# Designing an antibody against a transposase

The target is a transposase, or possibly one domain of it. The site pairs a stretch of beta strand rich in charged and polar residues with a neighboring helix that offers hydrophobic side chains.

Target sequence: MSAAAETLISLLLPEGILDYFELTQVEKEGKMLNIYLEEKNIAPDGYSNKDLESKGFFPEVSIQDFPIRGQKVALCIKRRRWTVKKTGEIISRDWDLVRKGARMTTEFGLFLKGIFG

Starting antibody Fv: VH: EVQLVESGGGLVQPGGSLRLSCAASGFLILLASENWVRQAPGKGLEWVGEIKIIVLLQTTHYAESVKGRFTISRDDSKNSLYLQMNSLKTEDTAVYYCARVRLRLVNGKITQGKTSPWGQGTTVTVSS VL: DIVMTQTPLSLSVTPGQPASISCKSSQSLLNSNGITYLNWVLQKPGQSPQRLIYEVSNRASGVPDRFSGSGSGTDFTLKISRVEAEDVGVYYCMQYLNGRTFGQGTKLEIK

Co-folded model of the target and the binder:
Amino acid sequence: MSAAAETLISLLLPEGILDYFELTQVEKEGKMLNIYLEEKNIAPDGYSNKDLESKGFFPEVSIQDFPIRGQKVALCIKRRRWTVKKTGEIISRDWDLVRKGARMTTEFGLFLKGIFG
Amino acid sequence: EVQLVESGGGLVQPGGSLRLSCAASGFLILLASENWVRQAPGKGLEWVGEIKIIVLLQTTHYAESVKGRFTISRDDSKNSLYLQMNSLKTEDTAVYYCARVRLRLVNGKITQGKTSPWGQGTTVTVSS
Amino acid sequence: DIVMTQTPLSLSVTPGQPASISCKSSQSLLNSNGITYLNWVLQKPGQSPQRLIYEVSNRASGVPDRFSGSGSGTDFTLKISRVEAEDVGVYYCMQYLNGRTFGQGTKLEIK
Repeated sequence: MSAAAETLISLLLPEGILDYFELTQVEKEGKMLNIYLEEKNIAPDGYSNKDLESKGFFPEVSIQDFPIRGQKVALCIKRRRWTVKKTGEIISRDWDLVRKGARMTTEFGLFLKGIFG
Repeated sequence: EVQLVESGGGLVQPGGSLRLSCAASGFLILLASENWVRQAPGKGLEWVGEIKIIVLLQTTHYAESVKGRFTISRDDSKNSLYLQMNSLKTEDTAVYYCARVRLRLVNGKITQGKTSPWGQGTTVTVSS
Repeated sequence: DIVMTQTPLSLSVTPGQPASISCKSSQSLLNSNGITYLNWVLQKPGQSPQRLIYEVSNRASGVPDRFSGSGSGTDFTLKISRVEAEDVGVYYCMQYLNGRTFGQGTKLEIK
């Protein structure tokens, strides 16, 4: 059940995205399928989770994806912010570094391009 | 908040059939467990069954007391949950509630998230 | 089927005093994913049921901090540190590891 469900869900998403995001909801709005994703509370490279405190999310970004069986698909993405406990600095994940990593796929690259423009 | 409204209850004779509806406000949710729970007069809560929706996959599960007689289904176009009740018995007399639990995918596992408020219920009376 | 057994079935409490409700399951509610599938539900007089506690010890939104849940495996407890008049109703434990099964309910009354 869980493995089959996970496989089916991942077919709707850019390959690799679930390494960084949690799926929080799927809604159907008319002929639009809205897929909601929140960035995991896992420290960006160069930090330990113990040194950070989650500082909520940036405003949600909606990215059009390829249609599925004639239904338009939007990925509704919330990226996370952290506070560095020692300095008070607000940080976020460096997606350019993620893009250069071995886990980058063409689909995930298109997703990142949609976020950054 | 999403509202759930049950309807379709009434008086029916033993052996009869009845179909209950649960209409949900808001958008159609494709990552949820949607449940029927009943309460006989003066008695506690009894789970009747669920339909679990994981995007394209739908599965049903029923309490032993209703297996083979009750069927849960969903009409996505009406954002509605149904309970088809056949071969009704006097012990099926109860207030029937629908309840919804949102699901999440966290680290490859389906987990429970936020619930919707329960509906007000619809009354089914099975008597001669 | 997983059987849920509550004790006591009825509880009369002076306002401001604590209350404790026990719930036992016929088998462990701990899943291999590390989650224990036990909720507490309250039905106030004349109202639909509402979730109080999920996953043993987590308070649902809007539930006062005087409510707390604890336990593991097969033994669980709901505590109310200071009972108030608005707390009257019937409290149910519910497992959701395999299907869902409610306990018999515990009726909480004032005085």

Antibody residues take the prefix H: for the heavy chain or L: for the light chain, while target residues have none. Numbering runs sequentially along each chain. All structures and binding effects here come from computation rather than experiment.

At the start, CDR-H1 and CDR-H3 form backbone hydrogen bonds with the strand at L23, V26 and K28, while CDR-H2 rests against the helix. Each round mutates the parent, meaning the best design so far.

## Round 1: H:R102Y and H:R104S

With H:R102Y and H:R104S in CDR-H3, the design scores above the start and becomes the parent. H:R102 had a salt bridge to E27, and H:R104 had bridges to E22 and E38. Now the tyrosine lies against Q25, the serine only grazes L23 and T24, and CDR-H1 packing shifts. Exposed salt bridges may be worth little here because water competes for the charges, but neither mutation can be credited alone.

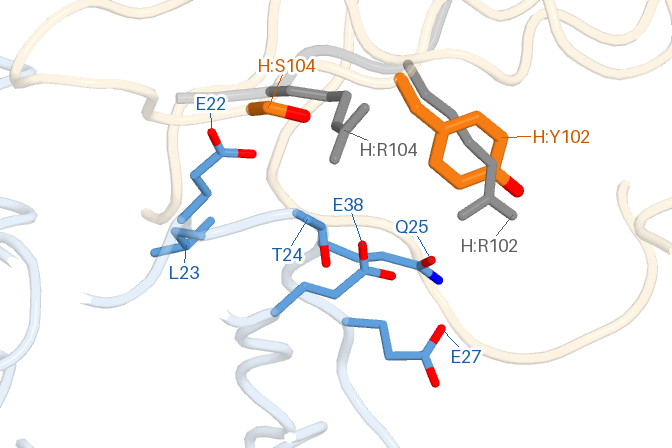
H:R102Y and H:R104S near E22, Q25, E27 and E38, with old side chains gray, new ones orange and target residues blue. Here and below, any dashes link polar atoms that lie close in one sampled model; only those that persist from model to model count as bonds in the text.

## Round 2: H:F27R and H:I29F

The CDR-H1 pair H:F27R and H:I29F scores below the parent. There, H:F27 leans on E27 and E29, and H:I29 on Q25. The mutant cannot be placed reliably, so its contacts offer no explanation.

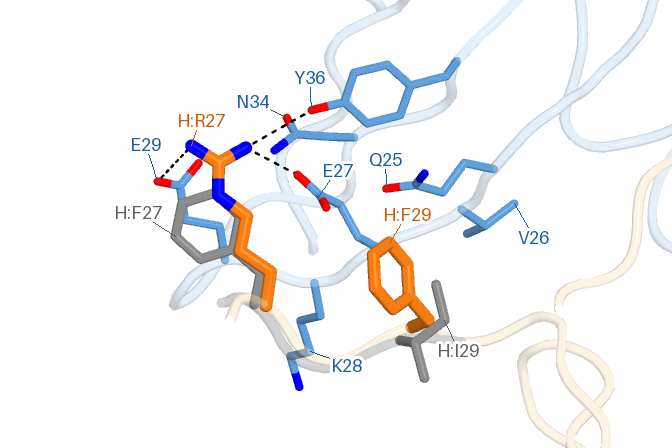
H:F27R and H:I29F beside target residues Q25 through E29.

## Round 3: H:F27Y and H:I110F

Combining H:F27Y with H:I110F scores about level with the parent, which stays. The tyrosine keeps the packing against E27 and E29 and adds a hydrogen bond to E29. In CDR-H3, H:F110 retains the isoleucine's contacts with E6 and spreads across S2, A5 and I9 on the helix. Extra contact does not necessarily improve predicted binding.

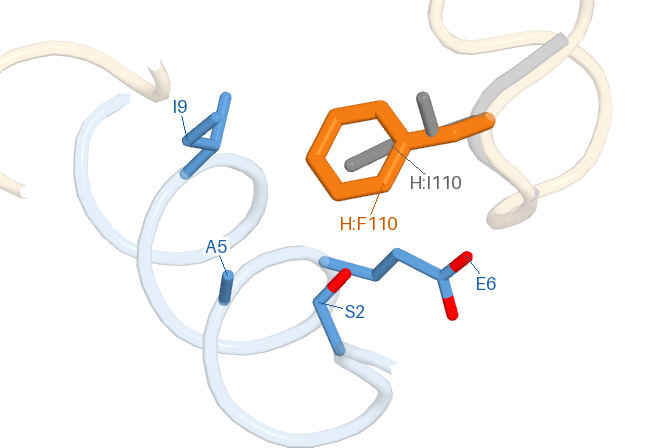
H:I110F with S2, A5, E6 and I9.

## Round 4: H:I29Q and H:L30Y

H:I29Q and H:L30Y together score above the parent and are carried forward. Where isoleucine simply rested on Q25, glutamine also hydrogen bonds to Q25 and E27. H:Y30 preserves the backbone bond to V26 and the packing on V26 and K28, trading E27 for L33. Both changes plausibly suit the strand's alternating pattern, with an amide meeting its polar face and a ring covering the more hydrophobic one.

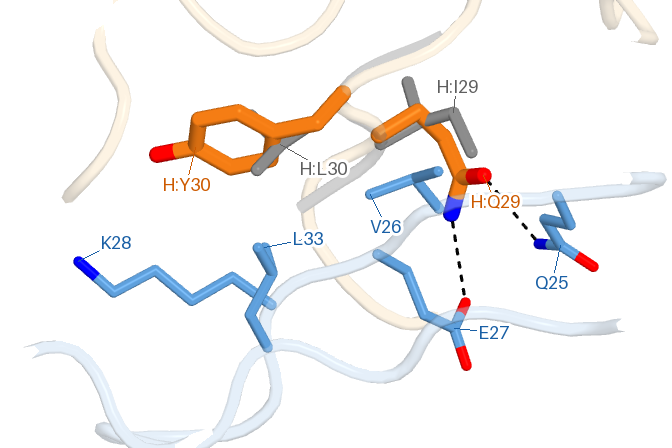
H:I29Q and H:L30Y with Q25, V26, E27, K28 and L33.

## Round 5: H:Y102N and H:L103N

The variant carrying H:Y102N and H:L103N scores far below the parent. H:Y102 had covered Q25, while H:L103 only brushed T24, and the mutant has no trustworthy pose. Small polar side chains may remove packing or unsettle CDR-H3.

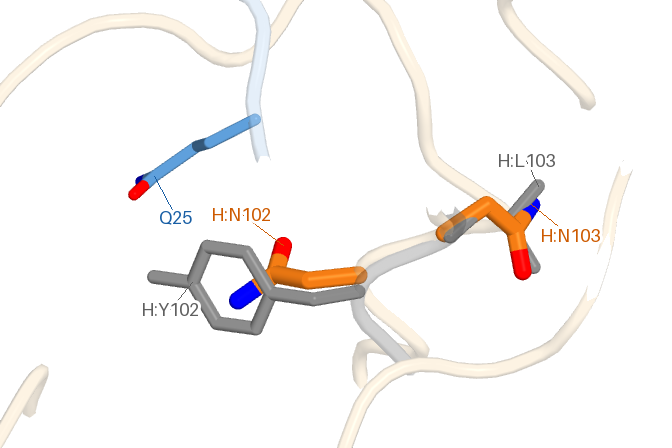
H:Y102N and H:L103N near Q25.

## Round 6: H:F27P and H:Q29V

With H:F27P and H:Q29V, the design scores far below its parent. Proline keeps the contact with E27 but loses E29. Valine cannot make glutamine's hydrogen bonds to Q25 and E27, and hardly reaches the strand. Those lost bonds are a likely cost, though proline may also constrain the loop.

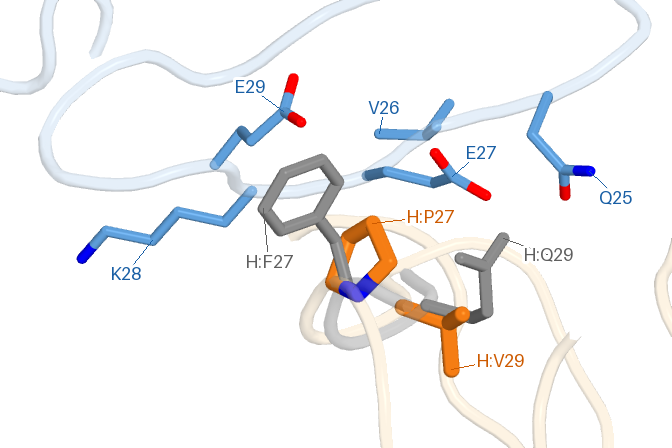
H:F27P and H:Q29V alongside Q25 through E29.

## Round 7: H:S104R and H:L105T

The pair H:S104R and H:L105T scores above the parent and replaces it. The restored arginine lies against T24, which serine scarcely reached, without regaining its original salt bridges. Threonine gives up leucine's packing on E6 and I9 but keeps the backbone pairing with L23, adding hydrogen bonds to E22 and the L23 backbone.

A small hydroxyl side chain seems well suited to this strand edge, although its effect is not isolated. Nearby, H:N107 exchanges its bond to K40 for one from its backbone to E22, and H:L56 in CDR-H2 picks up I68.

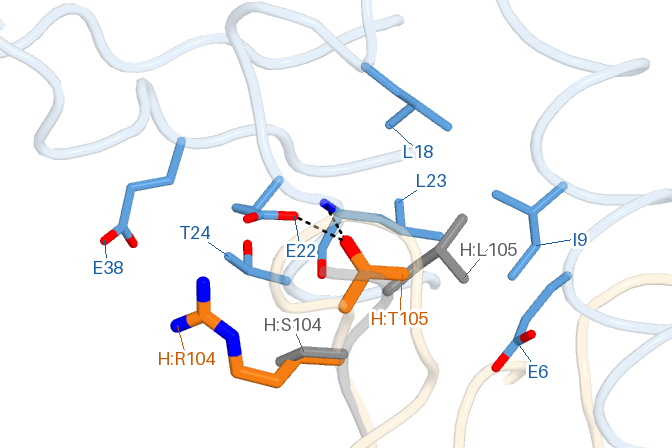
H:S104R and H:L105T with E6, I9, E22, L23 and T24.

## Round 8: H:F27E and H:L28P

Introducing H:F27E and H:L28P gives a design that scores below the parent. H:P28 maintains the backbone bond to K28. Glutamate still contacts E27 and E29 but loses the ring's contact with K28 and brings a negative charge close to E29, so repulsion probably contributes.

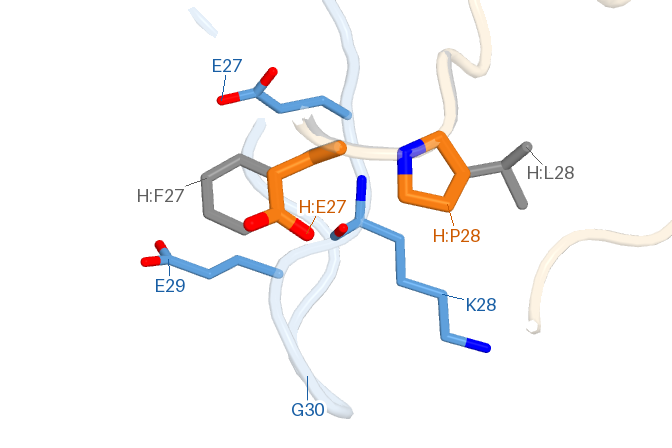
H:F27E and H:L28P beside E27, K28 and E29.

## Round 9: H:L28K and H:T105G

H:L28K with H:T105G scores far below the parent. The old residues bonded to K28 and to E22 and L23, respectively, but the new arrangement is too uncertain to read. Glycine removes threonine's hydroxyl and adds flexibility, which may loosen CDR-H3. The lysine could also play a part.

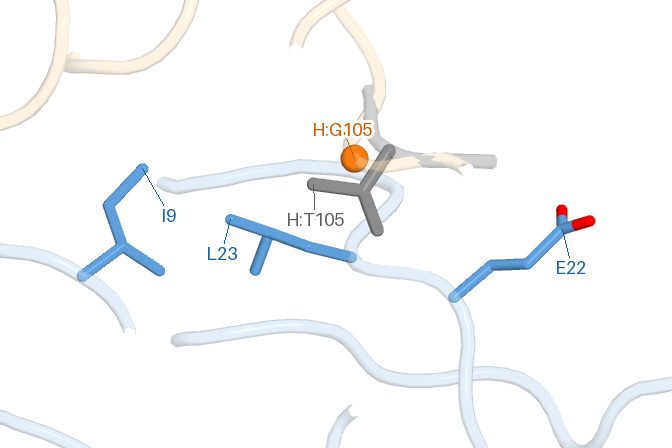
H:T105G with I9, E22 and L23.

## Round 10: H:T105D and H:G108D

Adding aspartates through H:T105D and H:G108D yields a score far below the parent's. H:T105 had bonded to E22, and H:G108 sat just within reach of E6 and E22. No dependable pose emerges, but placing acids beside these glutamates is a plausible source of trouble.

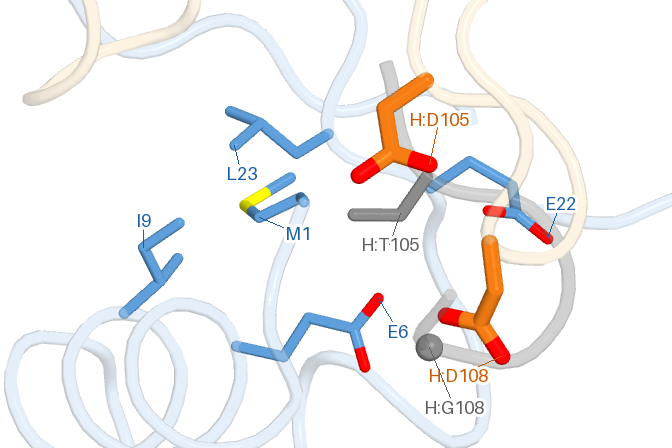
H:T105D and H:G108D near E6, E22 and L23.

## Round 11: H:L28T and H:T105L

The combination of H:L28T and H:T105L scores below the parent. Both positions keep their backbone bonds. Leucine packs against E6, I9 and L23, and H:R104 recovers its salt bridges to E22 and E38. However, the hydroxyl bonds of H:T105 disappear, as does the link from H:N107 to E22. This suggests that the polar network matters more than what replaces it, though H:L28T may share the cost.

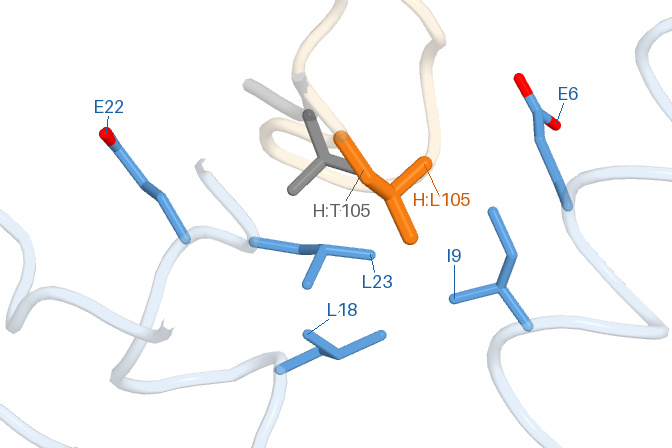
H:T105L among E6, I9, E22 and L23.

## Round 12: H:F27L and H:L28H

After H:F27L and H:L28H, the design scores roughly even with the parent, which is retained. Leucine covers E27 and E29 as phenylalanine did, though it misses K28, and histidine keeps the backbone bond to K28. An aromatic ring at H:27 appears dispensable.

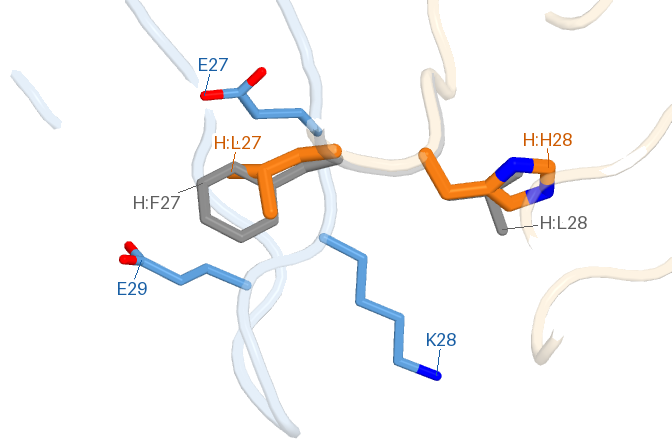
H:F27L and H:L28H with E27, K28 and E29.

## Round 13: H:Q29S and H:N107D

Together, H:Q29S and H:N107D score below the parent. The shorter serine loses the bonds to Q25 and E27 and merely skims V26. H:D107 keeps its backbone bond to E22 but sets a like charge beside it. Either change could explain the decline.

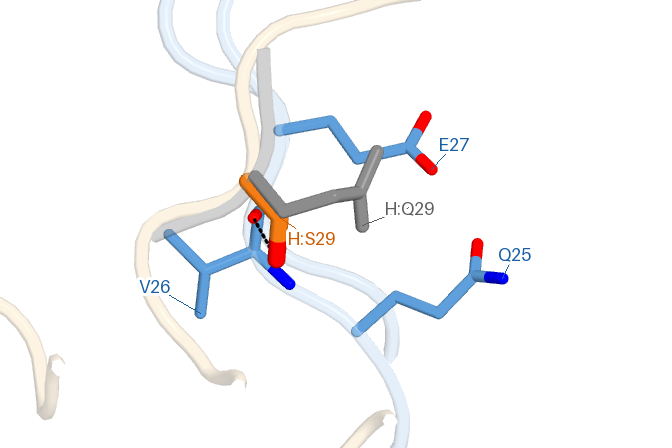
H:Q29S near Q25, V26 and E27.

## Round 14: H:L28Y and H:V106K

A design with H:L28Y and H:V106K scores below the parent. Tyrosine preserves the backbone bond to K28, and lysine, like valine, makes only glancing contact with E22. These nearly unchanged contacts do not explain the result.

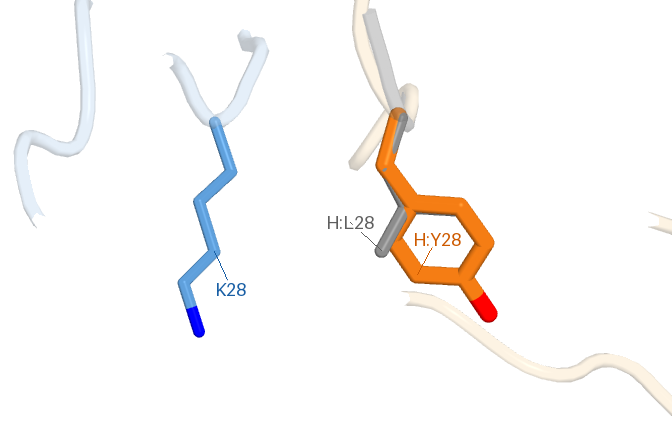
H:L28Y beside K28.

## The final design

The best design comes from round 7 and scores far above the start, with a confidently predicted interface. It carries H:I29Q, H:L30Y, H:R102Y and H:L105T, while H:104 has returned to its original arginine.

Final sequence: VH: EVQLVESGGGLVQPGGSLRLSCAASGFLQYLASENWVRQAPGKGLEWVGEIKIIVLLQTTHYAESVKGRFTISRDDSKNSLYLQMNSLKTEDTAVYYCARVYLRTVNGKITQGKTSPWGQGTTVTVSS VL: DIVMTQTPLSLSVTPGQPASISCKSSQSLLNSNGITYLNWVLQKPGQSPQRLIYEVSNRASGVPDRFSGSGSGTDFTLKISRVEAEDVGVYYCMQYLNGRTFGQGTKLEIK

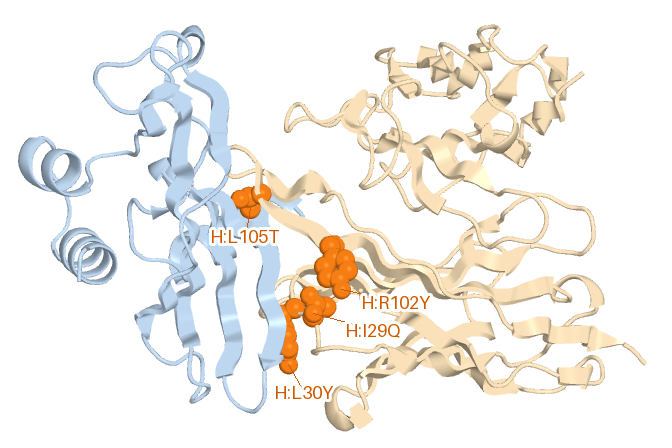
The final complex, with the target pale blue, the binder pale orange and side chains that differ from the start as orange spheres.

## What this target wants

The predictions favor a heavy chain that pairs backbone to backbone with the strand, joining H:28 to K28, H:30 to V26 and H:105 to L23. On that framework, they favor a long amide at H:29 to reach Q25 and E27, aromatic rings at H:30 and H:102, and a small hydroxyl side chain at H:105 for E22 and L23. Because mutations came in pairs, these individual preferences are inferences.

The modelled helix contacts are largely hydrophobic, coming from H:I54 through H:L57, which were never varied, and from H:110, where isoleucine or phenylalanine appears acceptable. H:27 seems to accommodate phenylalanine, tyrosine or leucine.

The predictions disfavor designs that place acids near the target's glutamates at H:27, H:105, H:107 or H:108, shorten H:29, put glycine at H:105, or replace both H:102 and H:103 with asparagine. Adding positive charge is no dependable remedy on this acidic surface, where the favored designs rely on well-placed neutral hydrogen bonds and close packing.